# Mutating a nanobody against a MazG-like protein

The starting design is a 118-residue nanobody set against a largely helical surface of a MazG-like protein from Bacillales. All structures and binding outcomes here are computed predictions, not experimental measurements.

Target: MSTTKIDLTAATERAMHVRRLYHQLEQQSLGREWTIEEDMLGFFTDVGLVGRQVMAAEGTWGKGGDTRAELKHKLVESLWWILVLSDRLGVDISGAYTSFIDKLDTDLV

Starting design: EVQLVESGGGLVQPGGSLRLSCTASGMIISYNDWGWYRQAPGNQRELAATIDSFGRLNYADSVKGRFTISRDKNTVYLQMNSLKPEDTAVYYCHLVLRPHGGLTIGYWGQGTQVTVSS

A model of the two together, with the target as the first chain:
Amino acid sequence: MSTTKIDLTAATERAMHVRRLYHQLEQQSLGREWTIEEDMLGFFTDVGLVGRQVMAAEGTWGKGGDTRAELKHKLVESLWWILVLSDRLGVDISGAYTSFIDKLDTDLV
Amino acid sequence: EVQLVESGGGLVQPGGSLRLSCTASGMIISYNDWGWYRQAPGNQRELAATIDSFGRLNYADSVKGRFTISRDKNTVYLQMNSLKPEDTAVYYCHLVLRPHGGLTIGYWGQGTQVTVSS
């Protein structure tokens, strides 16, 4: 493994650590942890908010505040959700992404 | 288990200043919104000022130009200048944790009394 920052396997492990801490917050407020379907709705919500932040950062739908920082945050949150969902669904996202890209590289030759 | 500890209230003369502060302890995440709300006798609790993690501010019209909300780590401040008798109320800090777009968790302080009178 060669990395200058973080690879997807390590990122998934760290994402799931954070997700387990969030389960504690869910337990405190709801008395239970979110289901995988609720995680998917959280992801859907955050993807929508990426769109909202893209418009804010481009000046199309103003919002005030540091819109570039908020856009970065929502993009990272959406990636975080994909890592969480892949782990909960038993998908090796690192291997799957590598295979996807390798296939496209081959096809486009 | 988040706990909010408020301070800085008291008795002040009209035209005076007070600085409220509120510190959170417990499981705090960096992405959160703070607010100061106030409640005068016989009235409903009303927003005075809010600040989010991305620098967006909101003030009630009645306090604009006189109050300034700010934040630093797990503490929120309300600088109150040019105080008027109408500002007499119990001031509550409010913290909303935002772990992600689908979940918010709110906490209230116990309140601190601000009295503006001669």
């Amino acid at each position: 493994m060669s990395t200058t920052k973080i690879d997807l396997t390590a990122a998934t492990e760290r994402a799931m650590h954070v997700r387990r801490l969030y389960h504690q917050l869910e337990q405190q407020s709801l008395g239970r942890e979110w289901t995988i379907e609720e995680d998917m709705l959280g992801f859907f919500t955050d993807v929508g908010l990426v769109g909202r932040q893209v418009m804010a950062a481009e000046g199309t739908w103003g919002k005030g505040g540091d819109t570039r920082a908020e856009l970065k945050h929502k993009l990272v949150e959406s990636l975080w959700w994909i890592l969480v969902l892949s782990d909960r669904l038993g998908v090796d996202i690192s291997g799957a992404y590598t295979s996807f890209i390798d296939k496209l590289d081959t096809d486009l030759v | 288990e988040v706990q909010l500890v408020e301070s800085g209230g008291g008795l002040v003369q009209p035209g005076g200043s007070l600085r409220l502060s509120c510190t959170a302890s417990g499981m705090i995440i960096s992405y959160n919104d703070w607010g100061w709300y106030r409640q005068a006798p016989g009235n409903q609790r009303e927003l005075a000022a809010t600040i989010d993690s991305f620098g967006r501010l909101n003030y009630a019209d009645s306090v604009k130009g006189r109050f300034t909300i700010s934040r630093d780590k797990n503490t929120v401040y309300l600088q109150m200048n040019s105080l008027k008798p109408e500002d007499t109320a119990v001031y509550y800090c409010h913290l909303v944790l935002r772990p992600h777009g689908g979940l918010t968790i709110g906490y209230w302080g116990q309140g601190t009394q601000v009295t503006v009178s001669s």

Numbering is sequential along each chain, not by an antibody scheme. In the binder's CDR1 loop, M27 lies against target Q24 and L25, and Y31 against target H73. In CDR2, F54 rests on target A69, E70 and H73 and forms a backbone hydrogen bond with D66. Binder R56 makes a salt bridge to target E70 and bonds to the G64 backbone, close to the like-charged K63.

In CDR3, P99 meets target Y22, H100 nestles among target Y22, W34 and W81, and the G101 backbone bonds to target D46. Binder L103 touches target W34, and I105 covers target L25 and S29.

This design is the first running best. All mutations are in the binder.

## F to M at position 54, R to N at 56, L to K at 103

Problem: Estimate whether these mutations improve, impair or maintain binding.

Solution: They likely impair it greatly. No reliable pose emerges, but losing both the F54 ring and the R56 salt bridge plausibly loosens CDR2.

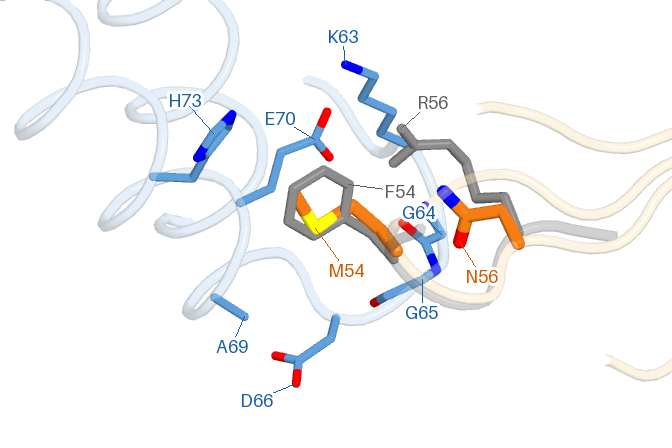
Mutations at 54 and 56 overlaid on the earlier pose near target K63 and E70, with old side chains gray, new ones orange and target residues blue. Dashes in these pictures mark polar contacts in a single prediction; the description keeps to bonds found in a majority of the models.

## F to M at position 54, G to S at 101, L to I at 103

Problem: Does this mutant outperform the running best?

Solution: No, it is predicted to underperform badly. Even with R56 retained, it cannot be placed confidently.

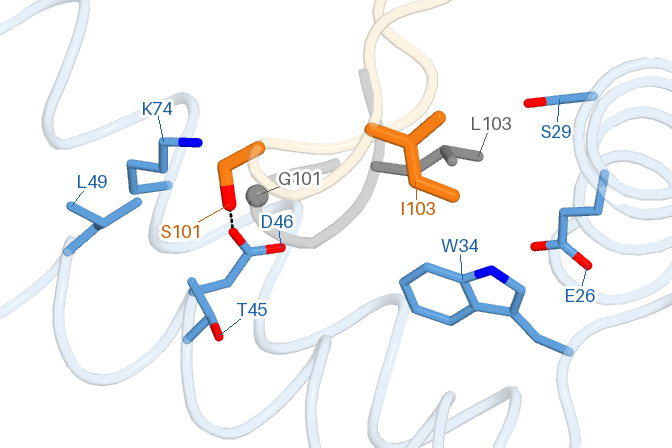
Mutations at 101 and 103 near target W34 and D46.

## Y to K at position 31, F to I at 54, I to R at 105

Problem: State whether these mutations are favourable or unfavourable.

Solution: Strongly unfavourable, by prediction. The pose is uncertain, perhaps because both rings that lay against target H73 are gone.

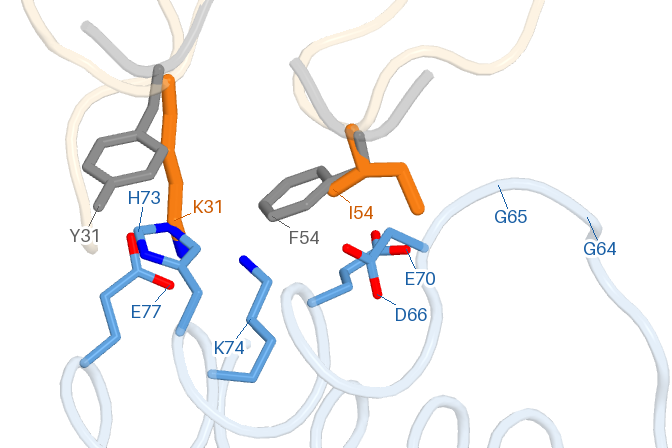
Mutations at 31 and 54 on the earlier pose, near target E70 and H73.

## R to K at position 56, G to V at 101, G to E at 102

Problem: Is this mutant an upgrade or a downgrade?

Solution: A predicted downgrade. V101 gains packing against target G42, T45, D46 and L49, and E102 bonds to target T45. However, K56 lacks arginine's bonds to target E70 and G64, which may outweigh those gains.

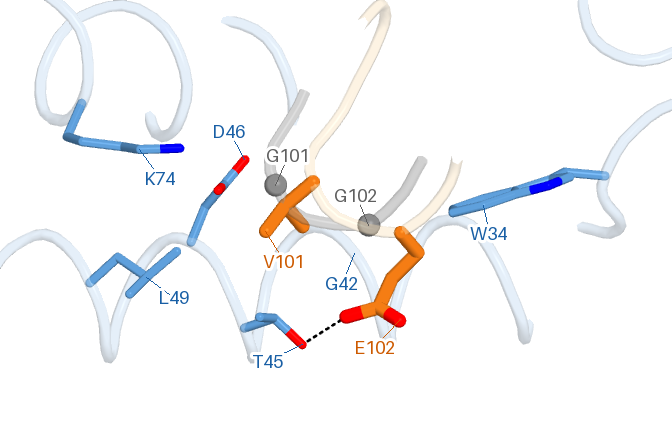
Mutations at 101 and 102 near target T45 and L49.

## M to H at position 27, Y to L at 31, G to N at 101

Problem: Does this mutant bind more tightly or more loosely?

Solution: More loosely, as modelled. L31 still touches target H73 and N101 bonds to target D46, but H27 loses methionine's contacts with target Q24 and L25. CDR3 also gives up some packing, so reduced nonpolar contact may be responsible.

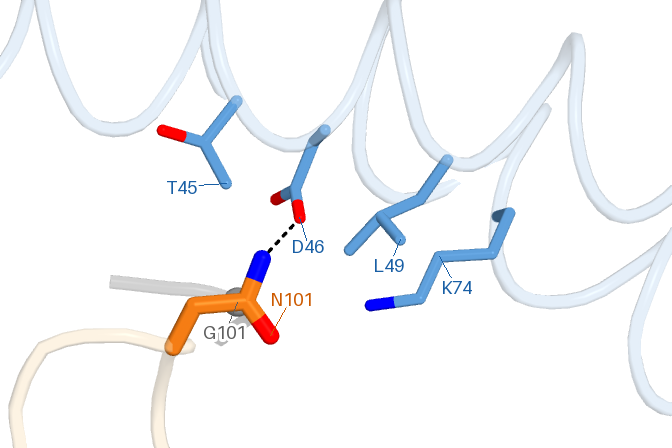
G to N at position 101 near target T45 and D46.

## F to M at position 54, R to Y at 56, G to S at 102

Problem: Were the binder to carry these mutations, how would it fare?

Solution: Likely far worse, with no dependable pose. A ring at 56 apparently cannot make up for losing F54 and arginine's charge.

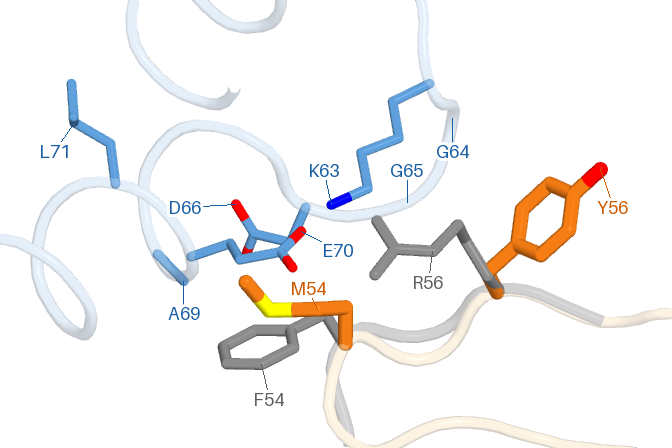
Mutations at 54 and 56 on the earlier pose, near target K63 and E70.

## F to T at position 54, G to H at 55, Y to S at 107

Problem: Estimate the effect on binding.

Solution: Likely a severe impairment, and the placement is unresolved. G55 and Y107 only graze the target, making the loss of F54 the leading suspect.

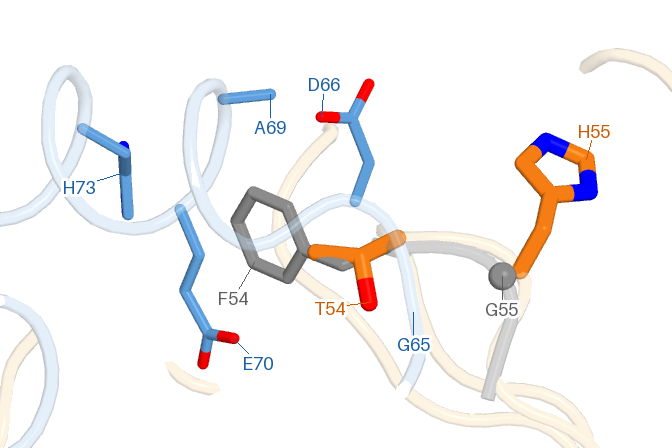
Mutations at 54 and 55 on the earlier pose, near target G65 and H73.

## F to A at position 54, R to Q at 56, P to W at 99

Problem: Is it fair to say this mutant beats the running best?

Solution: No, it is predicted to fall far short. No trustworthy pose shows why, though alanine offers little packing and glutamine cannot form a salt bridge.

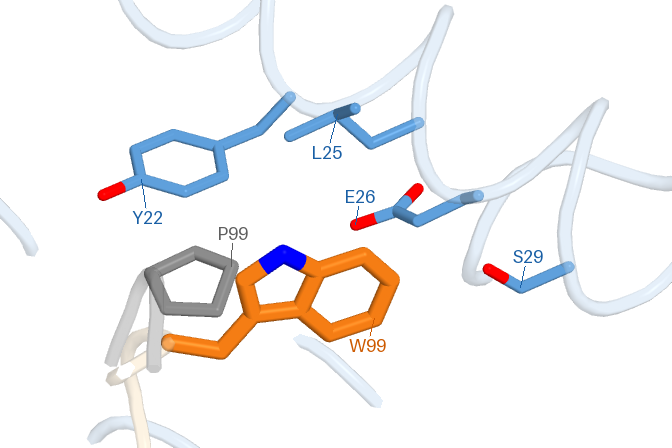
P to W at position 99 near target Y22 and L25.

## F to Y at position 54, G to Q at 55, L to F at 103

Problem: Are these mutations favourable or unfavourable?

Solution: Favourable, by prediction, and all three enter the running best. Y54 keeps the contacts with target D66, A69 and E70 and now hydrogen-bonds to H73. The larger F103 reaches target L25, E26 and S29 as well as W34. Either ring could explain the gain, while Q55 makes no lasting contact.

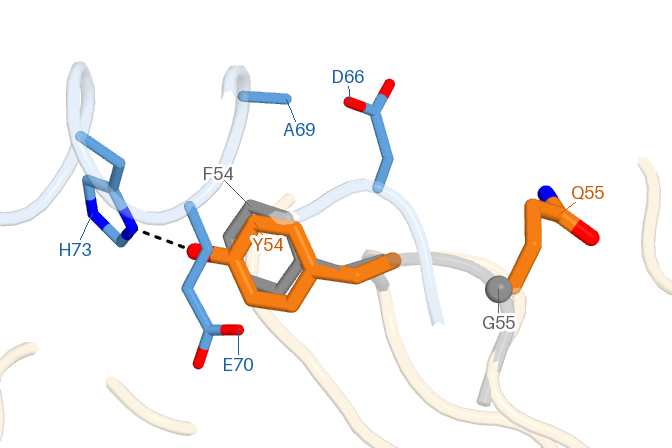
Mutations at 54 and 55 near target D66 and H73.

## Y to F at position 31, R to K at 56, G to S at 101

Problem: For binding, is this an upgrade or a downgrade?

Solution: A computed downgrade. F31 still meets target H73, and S101 bonds to target D46, K74 and E77. Yet K56 again misses target E70, suggesting that charge alone cannot replace arginine's reach and hydrogen bonding.

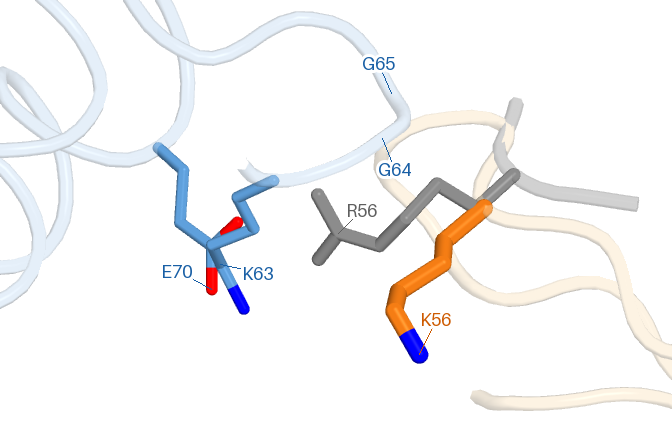
R to K at position 56 near target G64 and E70.

## P to Y at position 99, G to H at 101, F to V at 103

Problem: Would you expect tighter or looser binding?

Solution: Much looser binding is predicted, without a settled pose. Removing proline's rigidity and F103's broad packing may disrupt CDR3.

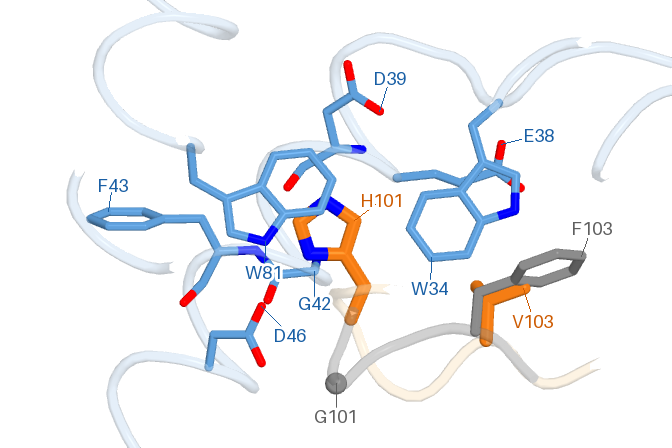
Mutations at 101 and 103 on the earlier pose, near target W34 and D46.

## I to M at position 29, Y to N at 54, P to Y at 99

Problem: How would this mutant fare against the running best?

Solution: Likely far worse. Its new contacts are unclear, but it removes the ring at 54 and alters residues that lay against target Y22.

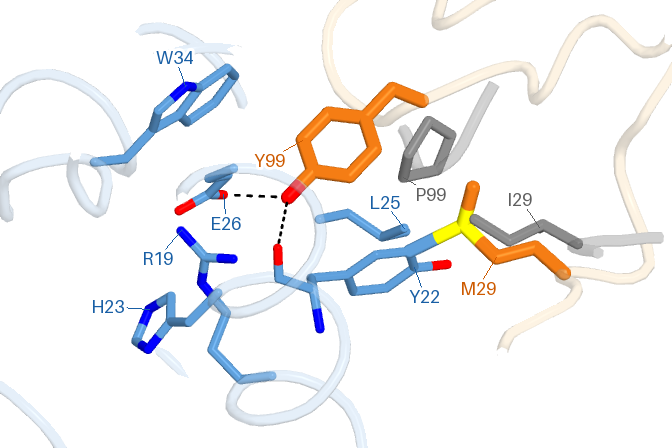
Mutations at 29 and 99 near target Y22 and L25.

## R to Y at position 56, I to F at 105, Y to R at 107

Problem: Estimate whether binding improves, declines or holds.

Solution: It likely declines. Y56 touches target K63 and G64 but loses the E70 salt bridge, and position 105 shifts from target S29 to Q28. Binder D52 now pairs with target K63, though its closeness to the like-charged E70 may offset that.

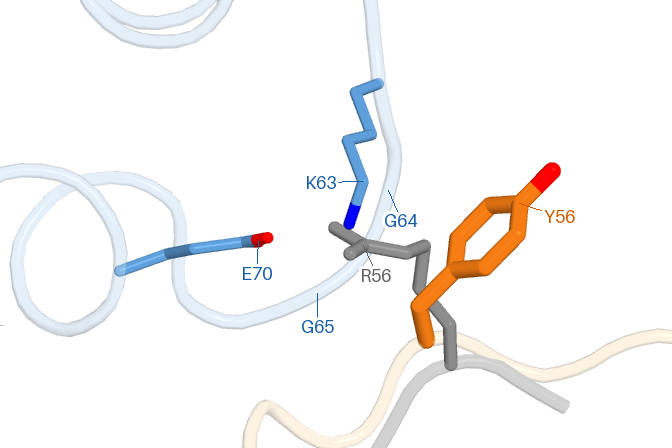
R to Y at position 56 near target K63 and E70.

## L to I at position 57, G to I at 101, I to L at 105

Problem: Does this mutant outperform the running best?

Solution: Yes, it is predicted to, and all three mutations carry forward. I101 trades glycine's backbone bond for packing against target G42, T45, D46, L49 and W81. L105 meets target L25, I57 has no steady contact, and H100 gains a bond to target E26. Filling the space at 101 plausibly helps, though no mutant isolates it. Valine packs similarly in an earlier, poorer mutant, but that one lacks R56.

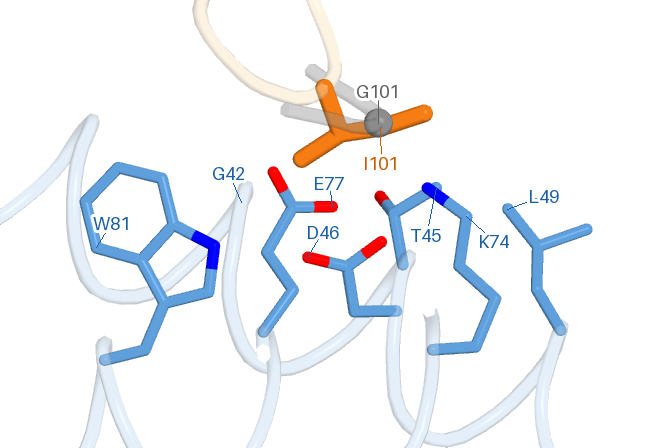
G to I at position 101 near target L49 and W81.

## M to S at position 27, Y to H at 31, P to E at 99

Problem: State whether this combination is favourable or unfavourable.

Solution: It looks highly unfavourable in the prediction. The pose is in doubt, but more polar side chains may poorly suit target L25 and Y22.

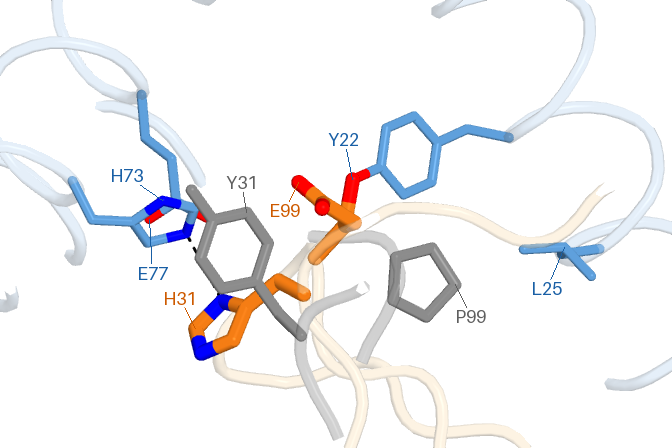
Mutations at 31 and 99 near target H73 and Y22.

## Y to N at position 54, G to K at 102, F to D at 103

Problem: Is this combination an upgrade or a downgrade?

Solution: A large predicted downgrade, with no convincing placement. Both rings disappear, and D103 could put negative charge beside target E26.

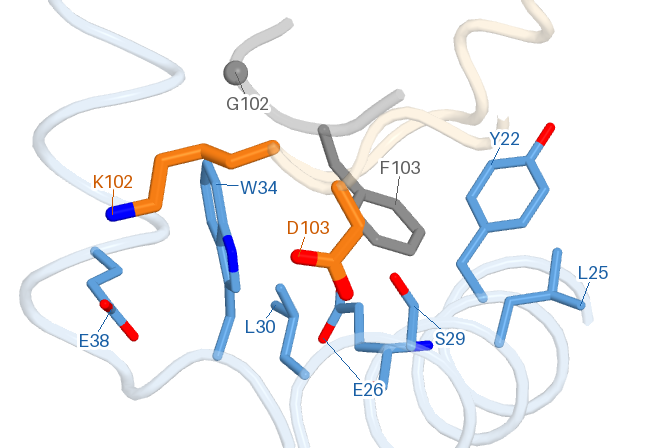
Mutations at 102 and 103 on the earlier pose, near target E26 and W34.

## Y to R at position 54, I to T at 101, F to Y at 103

Problem: Is binding tighter or looser with these mutations?

Solution: Far looser, as modelled. No firm pose explains it, although each mutation makes a packing side chain more polar.

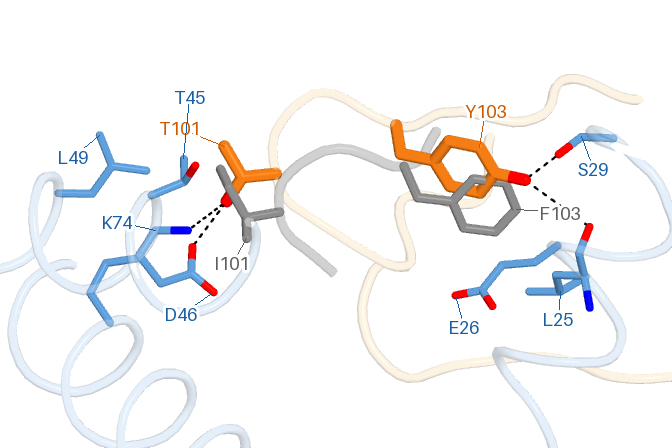
Mutations at 101 and 103 near target L49 and L25.

## Y to H at position 54, F to L at 103, L to F at 105

Problem: How would a binder carrying these mutations fare?

Solution: Likely much worse, and its placement is uncertain. The smaller H54 and L103 may not cover the surfaces their predecessors do.

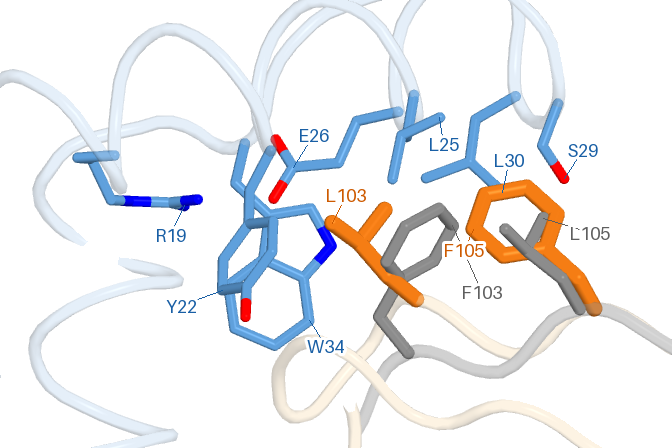
Mutations at 103 and 105 on the earlier pose, near target L25 and S29.

## Y to R at position 31, R to G at 56, F to L at 103

Problem: Estimate whether these mutations improve, impair or maintain binding.

Solution: They likely impair it severely. R31 gains a salt bridge to target E77, though beside the positive K74. G56 loses arginine's bonds, and L103 keeps target L25 and E26 but no longer reaches S29 or L30. These losses probably outweigh the new bridge.

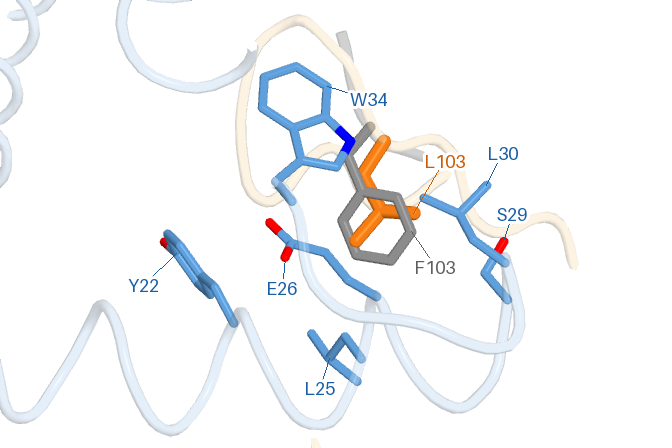
F to L at position 103 near target L25, S29 and L30.

## What this target wants

The best design combines F to Y at position 54, G to Q at 55, L to I at 57, G to I at 101, L to F at 103 and I to L at 105. It is predicted to bind far better than the start, with moderate confidence in its interface.

Final design: EVQLVESGGGLVQPGGSLRLSCTASGMIISYNDWGWYRQAPGNQRELAATIDSYQRINYADSVKGRFTISRDKNTVYLQMNSLKPEDTAVYYCHLVLRPHIGFTLGYWGQGTQVTVSS

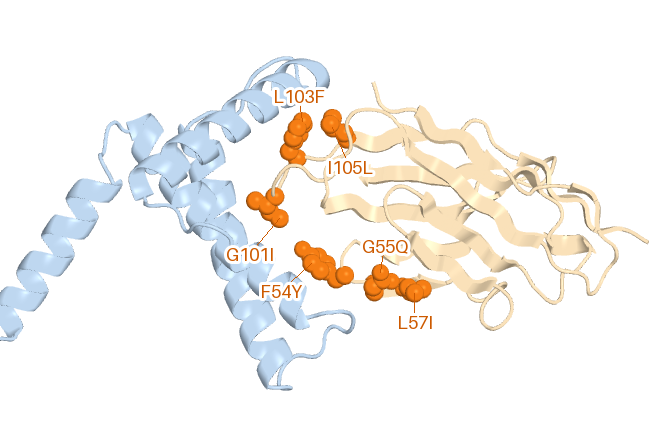
The final complex, with the target pale blue, the binder pale orange and mutated side chains as orange spheres.

Because mutations come in groups, preferences at single positions are inferences. In CDR2, the predictions favor tyrosine or phenylalanine at 54, against target A69, E70 and H73, and arginine at 56, reaching target E70 and the G64 backbone. Every mutant with anything else at either position fares worse.

In CDR3, they favor proline at 99 against target Y22, isoleucine at 101 beside target L49 and W81, and phenylalanine at 103 across target L25, E26, S29 and L30. Binder H100, never mutated, sits among the target's aromatic rings. Nonpolar M27 and L105 cover target L25, while Y31 rests on target H73.

The predictions argue against shrinking the rings at 54 and 103, replacing P99, making the nonpolar packing residues polar, or giving up R56 for new polar contacts elsewhere.